Our target was a DUF551 domain-containing protein from Pseudomonadota. The site lay mostly across its beta strands, where aromatic side chains mingled with lysines and arginines, and the binder was a 126-residue nanobody. Every structure and binding effect described here was inferred by computation rather than observed.

The target sequence: MRLKITNIRDQGDLDKERIVMKVESAGNVGEFLLIQSAHLNNAVTNDVYHTYWFPDKSVNVGDFVVLYTKVGKNSEKPFKDVKSHFFYWGKTKTIWDRDDCAAVLMHAPEWESFKTE

The starting nanobody: EVQLVESGGGVVQPGGSLRLSCAASGFTLGLYIMYWYRQAAGIERELIASIAMKGTTEYVDSVKGRFTISRDNSENTMYLQMNSLRAEDTGLYYCAKEAGPDPDSSDDPLDVADVWGQGTLVTVSS

Folding the sequences together gives this model.
């Protein structure tokens, strides 16, 4: 599956601030994490500020995936010939109205978990 | 970087033909609705043609039957074949990429472009 960030919109306006992504090949959006990392010297770093791991949801080529900063309920809506899939980070403050960070979209189709007894 | 670059404009006599090209970089052109607009001097930019992801085309009545929008996804390029050109077709021609969805769920996404080329000039003169 391929997913690509296309824009960050309305930075500083909590009601509208969001990251827009395009599905370039079909699959499960739950294989992806959206990370806000520090940005220094024209590069992202491994200093991670915020992480959103998408829930499992099937998406088709050409669909939009939109991640709002604010609180909301996940939904989908027709958009021309495709669908838009809306997700919500659940934050109470904007996070993208800064010049010292960048978005990192990480494809993680495999993962393991561990829990102590 | 996301960019659109138009080419193929020029001077042509009425009844002539031109083929405009719109080269895209930084995104996959075939995954978006793509548009051609034109702007004559002193008036607002006018949407004249569109091509959807699935290949469906739409045209404004003034160009229907004369202009053909097409694309080559392997070259990441869109085209506008303009036939039977008229003096009123003179203007600056822009290609544009759809803006994507409005995340406000109360409004359907608008037919508003978010990436524009710099335009290519078409002059139809007798």
């Amino acid at each position: 599956m391929r997913l690509k960030i296309t824009n960050i919109r309305d930075q500083g306006d909590l009601d509208k601030e969001r990251i827009v992504m395009k599905v370039e090949s079909a699959g499960n959006v739950g294989e992806f994490l959206l990370i806000q990392s520090a940005h220094l010297n024209n590069a992202v770093t491994n200093d991670v500020y915020h992480t959103y791991w998408f829930p499992d949801k099937s998406v088709n080529v050409g669909d939009f995936v939109v991640l709002y900063t604010k609180v909301g309920k996940n939904s989908e809506k027709p958009f021309k010939d495709v669908k838009s899939h809306f997700f919500y980070w659940g934050k109470t403050k904007t996070i993208w109205d800064r010049d010292d960070c960048a978005a990192v979209l990480m494809h993680a189709p495999e993962w393991e978990s561990f829990k102590t007894e | 970087e996301v960019q659109l670059v138009e080419s193929g404009g020029g001077v042509v006599q009425p009844g002539g033909s031109l083929r405009l090209s719109c080269a895209a970089s930084g995104f996959t052109l075939g995954l978006y609705i793509m548009y051609w607009y034109r702007q004559a001097a002193g008036i607002e930019r006018e949407l004249i043609a569109s091509i959807a992801m699935k290949g469906t085309t739409e045209y404004v009545d003034s160009v229907k039957g004369r202009f053909t929008i097409s694309r080559d996804n392997s070259e990441n390029t869109m085209y506008l074949q303009m036939n039977s050109l008229r003096a009123e077709d003179t203007g600056l021609y822009y290609c544009a990429k759809e803006a994507g969805p409005d995340p406000d769920s109360s409004d359907d996404p608008l037919d508003v472009a978010d990436v524009w080329g710099q335009g290519t000039l078409v002059t139809v003169s007798s």

Numbering ran sequentially along each chain, without an antibody scheme. Each round was compared with the best design so far, which I'll call the reference.

Round one was T28H/P101M, and predicted affinity declined relative to the reference. In CDR1, Thr28 had only grazed target Glu24, while Pro101 in CDR3 had nestled against the target's Phe64, Phe79 and Ser84. The variant could not be placed reliably. Losing a rigid ring beside those aromatics was a plausible cost, but the mutations were not separated.

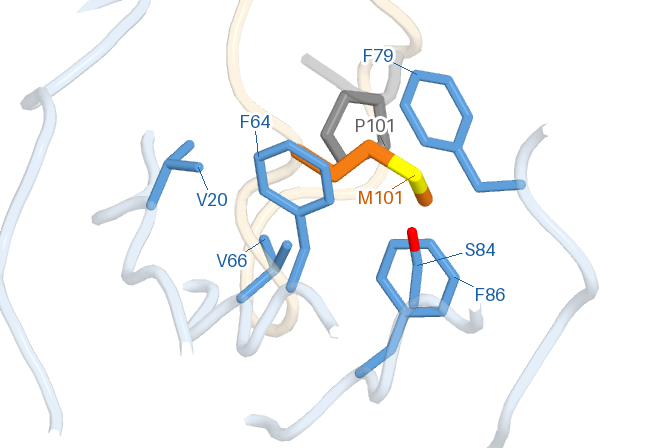
P101M, overlaid on the earlier pose, with the old side chain gray, the new one orange and target residues including Phe64 and Phe79 blue. Throughout, dashed lines are the polar contacts of just the one model drawn; the text follows the consensus of the predictions, so the two can differ.

In round two, the modelled effect of L31K/P101W on binding was negative. Leu31 in CDR1 had made a backbone hydrogen bond to target Lys22 and rested against Glu24. Again no trustworthy pose emerged. Both variants had removed the binder's Pro101, which cast suspicion on that loss without isolating it.

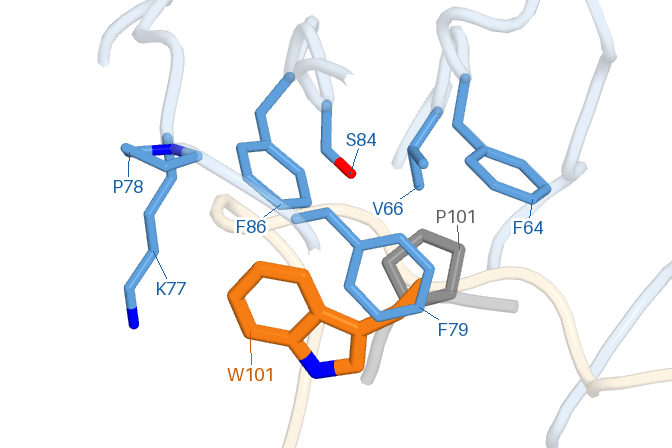
P101W, overlaid on the earlier pose, with target Phe64, Phe79 and Phe86.

For L31W alone, in round three, predicted binding was lower. Tryptophan may have been too bulky for the leucine's place beside target Lys22 and Glu24, though the pose was too uncertain to tell.

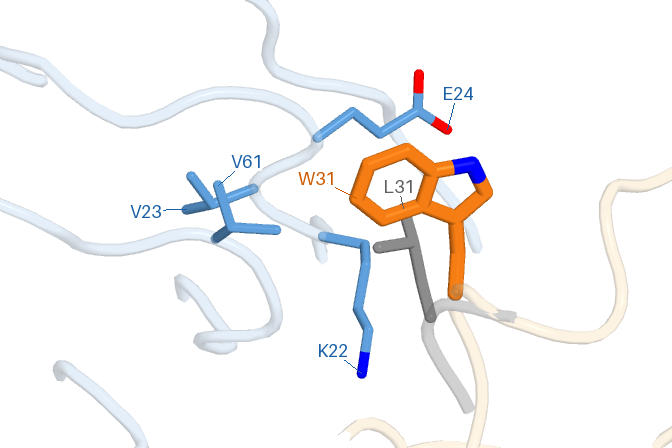
L31W with target Lys22, Glu24 and Val61.

Under A52M/P103N, in round four, computed binding improved, and the pair entered the reference. In CDR2, Ala52 had just brushed target Asp81, whereas Met52 lay against both Lys80 and Asp81. In CDR3, Pro103 had leaned on target Arg18 and Tyr68. Asn103 instead hydrogen-bonded to the target's Lys77 and Tyr88, made backbone hydrogen bonds with Tyr68 and Lys77, and touched Tyr68 and Phe86. Methionine's reach, asparagine's polar amide or both could have helped.

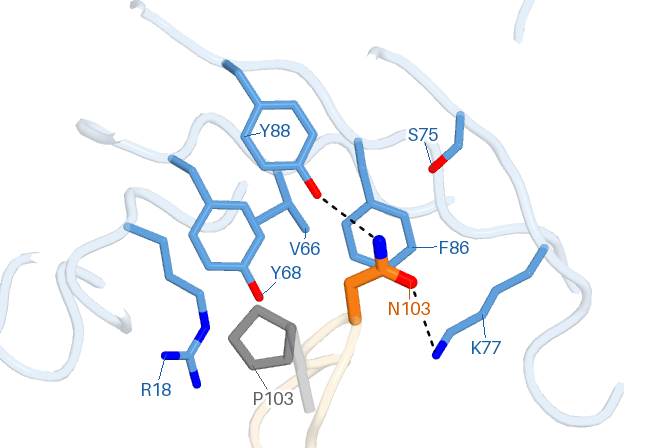
P103N with target Tyr68, Lys77, Phe86 and Tyr88.

The bottom line on round five, D102Q/D114Y, was poorer predicted binding. Within CDR3, position 102 exchanged a hydrogen bond to target Tyr68 for one to Arg18, and Tyr114 merely touched target Asn7, to which Asp114 had hydrogen-bonded. Removing two negative charges may also have suited this basic surface badly.

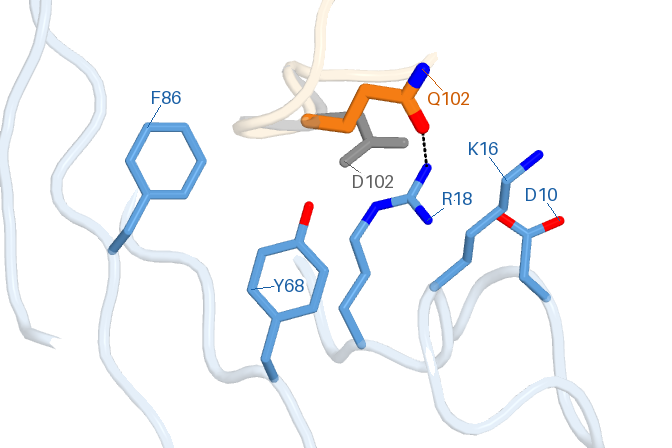
D102Q with target Arg18 and Tyr68.

Round six brought L31H/D104L, and in silico affinity fell far below the reference. Asp104 in CDR3 had sat near the like charge of target Asp15, so removing it might have offered relief. But Leu31 was replaced too, and without a dependable pose the contacts could not explain the drop.

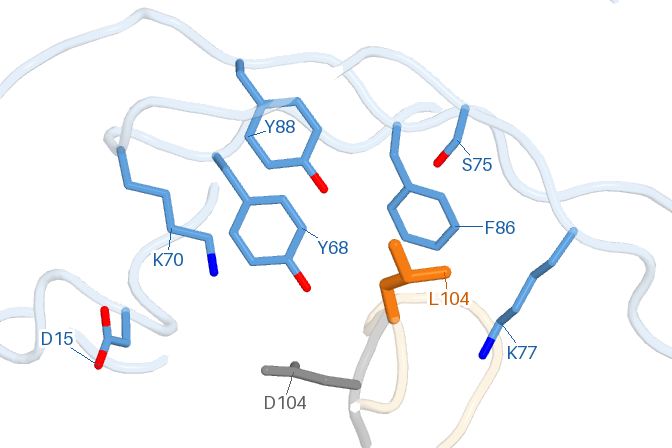
D104L with target Asp15, Tyr68 and Lys70.

In round seven, V112W had a negative effect on predicted binding. Neither side chain at this CDR3 position kept a steady hold on the target, and the binder's Pro101 lost contact with target Val66. Perhaps the added bulk disturbed the loop while gaining nothing.

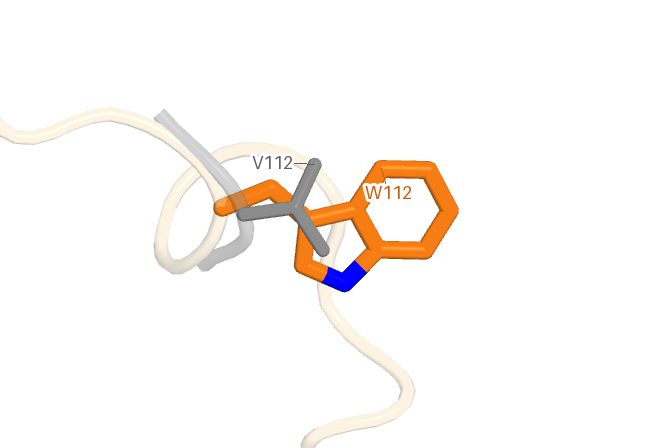
V112W, with no target residue close enough to be drawn.

For G100P, in round eight, modelled binding was far higher, and this became the reference. Gly100 in CDR3 had only skimmed target Val20, Phe64 and Phe79, whereas proline settled against Asn7, Arg9 and Val20. The binder's Val112 now reached target Phe79, and its Asp114 formed a salt bridge with target Arg9, although some CDR1 and CDR2 contacts were lost. Proline probably both filled space and stiffened the loop in a useful shape.

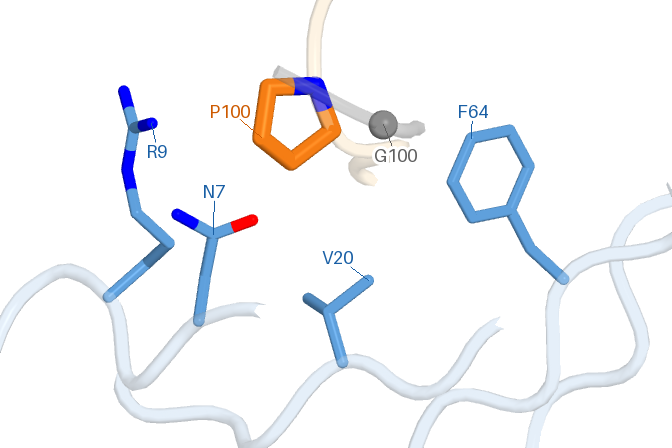
G100P with target Asn7, Arg9, Val20 and Phe64.

Under I33Q, in round nine, predicted binding was impaired. Ile33 in CDR1 had spanned target Phe79 and Lys80, but glutamine kept only Lys80. Several CDR3 contacts also went, including Val112 against target Phe79. That aromatic ring seemed to prefer a hydrophobic neighbour to an amide.

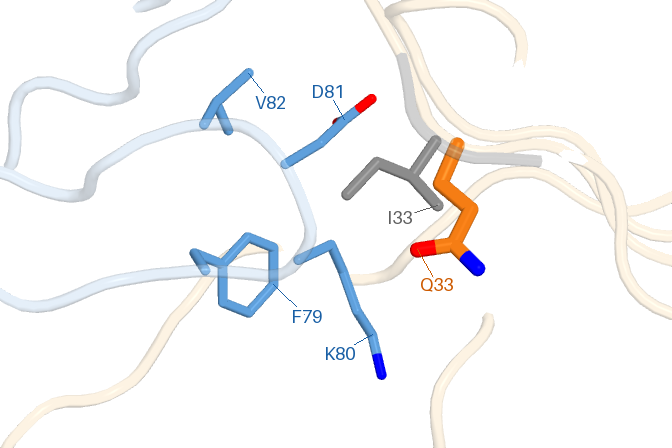
I33Q with target Phe79 and Lys80.

Round ten, M53L, came down to essentially unaffected binding in the model, so the reference stood. Met53 in CDR2 had touched target Val61, Gly62 and Val82. Leucine gave up Val61 but kept the others and the backbone hydrogen bond to target Asp81, suggesting that methionine's full length was dispensable.

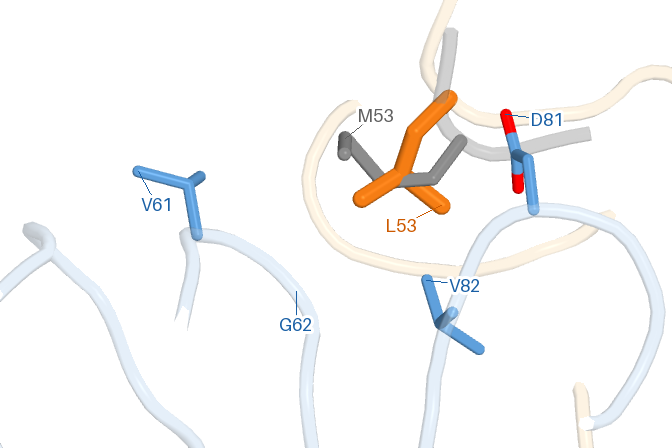
M53L with target Val61, Gly62, Asp81 and Val82.

With M52G, in round eleven, computed affinity declined. Glycine lost methionine's packing against target Lys80 and scarcely reached Asp81. This single mutation suggested that Met52 contributed in its own right, whether by covering that target loop or by keeping CDR2 less flexible.

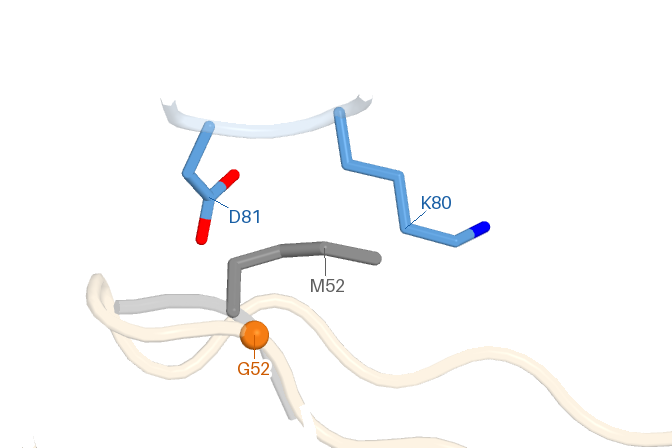
M52G with target Lys80 and Asp81.

In round twelve, the predicted effect of M53V/P100G was strongly negative. Val53 retained target Asp81 and Val82 but lost Val61 and Gly62. Gly100 surrendered the close fit against target Asn7, Arg9 and Val20, and the binder's Asp114 lost its salt bridge. Given round eight, the missing proline was the likelier cause.

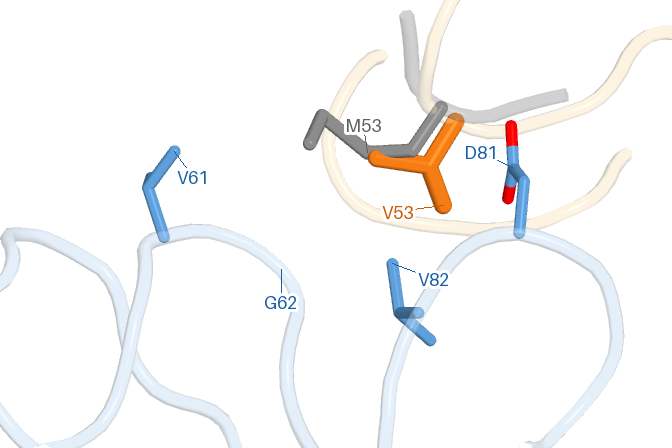
M53V with target Val61, Gly62, Asp81 and Val82.

For E98V, in round thirteen, modelled binding held steady, and the reference was unchanged. Glu98 in CDR3 had formed a salt bridge with target Lys22 and touched Phe64; valine met Phe79 instead. Nearby contacts shuffled, with the binder's Ser105 gaining a backbone hydrogen bond to target Lys77, so gains may have offset losses.

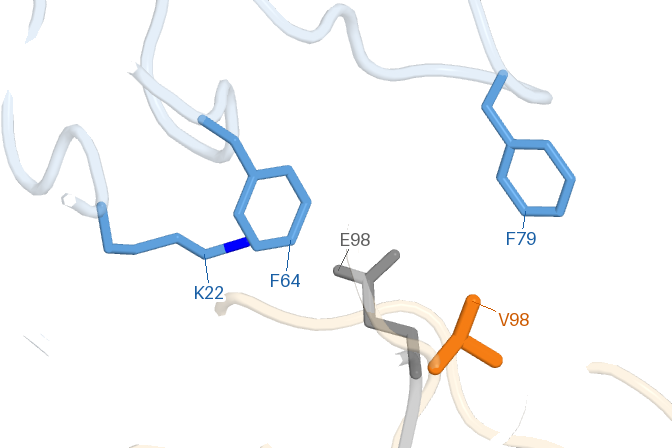
E98V with target Lys22, Phe64 and Phe79.

Under M53V/W112's predecessor valine mutated to tryptophan, that is, M53V/V112W in round fourteen, predicted binding improved, and both mutations were carried forward. Val53 lost target Val61 but held Gly62, Asp81 and Val82. Trp112 covered target Phe79 and Lys80, where valine had reached only Phe79. Why had tryptophan hurt in round seven? Position 112 engaged the target only after Pro100 arrived, so the larger ring may now have had a surface to lie on. Still, neither mutation was tested alone on this reference.

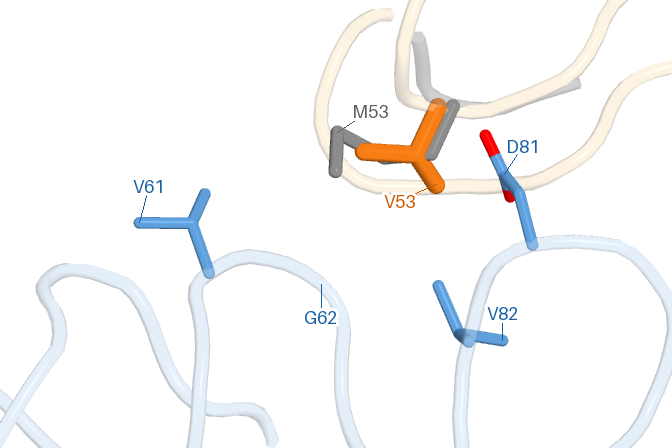
M53V with target Val61, Gly62, Asp81 and Val82.

The upshot of round fifteen, P100Y/W112I, was little change in computed binding, and the reference stayed. Tyr100 kept proline's partners and added target Thr6 and Phe64. Meanwhile Ile112 kept target Phe79 but lost Lys80, and the binder's Asp114 lost its salt bridge to target Arg9. These changes may have cancelled out.

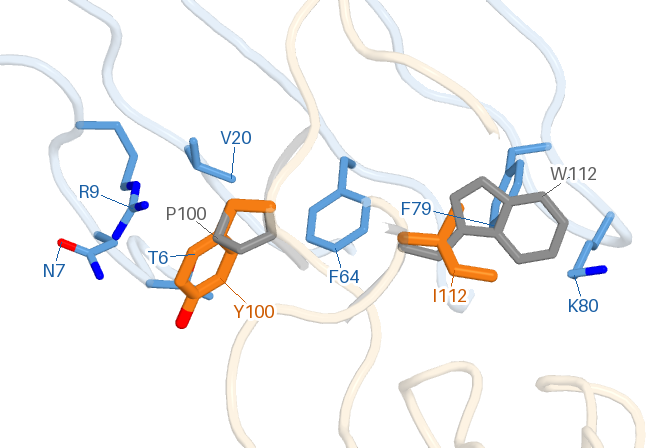
P100Y/W112I with target Asn7, Arg9, Phe64, Phe79 and Lys80.

With L31F, in round sixteen, in silico affinity was on par with the reference, so leucine remained. Phenylalanine preserved the backbone hydrogen bond and extended the packing from target Glu24 to Lys22 and Val61. A medium-sized ring apparently fitted, though its extra contacts brought no clear benefit.

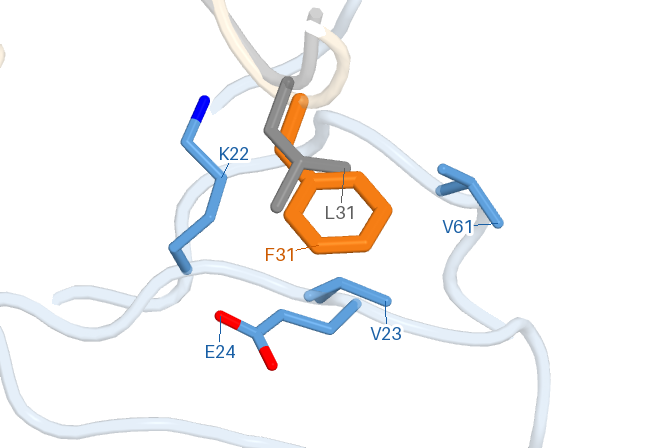
L31F with target Lys22, Glu24 and Val61.

In round seventeen, the effect of L31E/A99I on predicted binding was sharply negative. Glu31 gained a salt bridge to target Lys4 but put a negative charge beside target Glu24, where leucine had rested. In CDR3, Ala99 had grazed target Phe64, while isoleucine found no lasting partner. Charge repulsion, crowding within the loop or both could have been responsible.

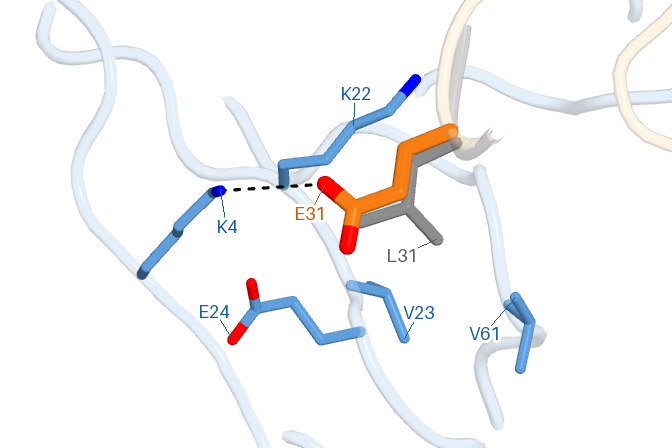
L31E with target Lys4, Lys22 and Glu24.

The best design overall was therefore the reference from round fourteen, A52M/M53V/G100P/P103N/V112W. Its predicted binding was far better than the start's, and its interface was modelled with confidence.

Its sequence: EVQLVESGGGVVQPGGSLRLSCAASGFTLGLYIMYWYRQAAGIERELIASIMVKGTTEYVDSVKGRFTISRDNSENTMYLQMNSLRAEDTGLYYCAKEAPPDNDSSDDPLDWADVWGQGTLVTVSS

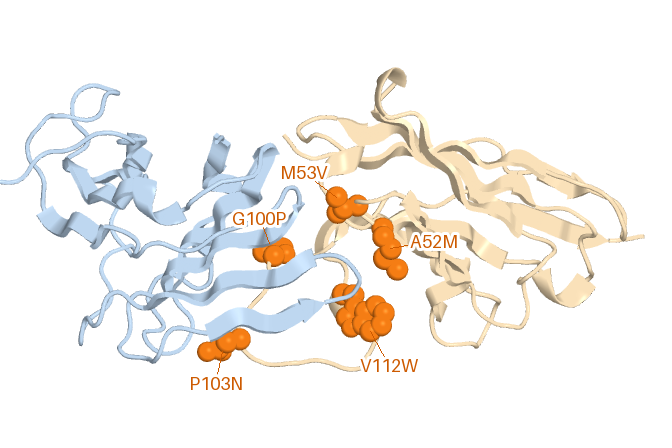
The whole final complex, with the target pale blue, the binder pale orange and side chains that differ from the start as orange spheres.

So what did this target want? Above all, the predictions favored a well-packed CDR3: Pro100 against target Asn7, Arg9 and Val20, and Pro101 against target Phe64 and Ser84. Around them, the favored design offered a polar Asn103 to target Tyr68, Lys77 and Tyr88, an acidic Asp114 to target Arg9 and, with Pro100 present, a broad Trp112 to target Phe79 and Lys80.

In the other binder loops, the predictions favored hydrophobic side chains: leucine or phenylalanine at 31, isoleucine at 33 and methionine at 52, with more freedom among methionine, leucine and valine at 53. They argued against glycine at 52 or 100, glutamine at 33 and tryptophan at 31. Less certainly, since those mutations came in pairs, they also discouraged replacing Pro101 or putting a charge at 31.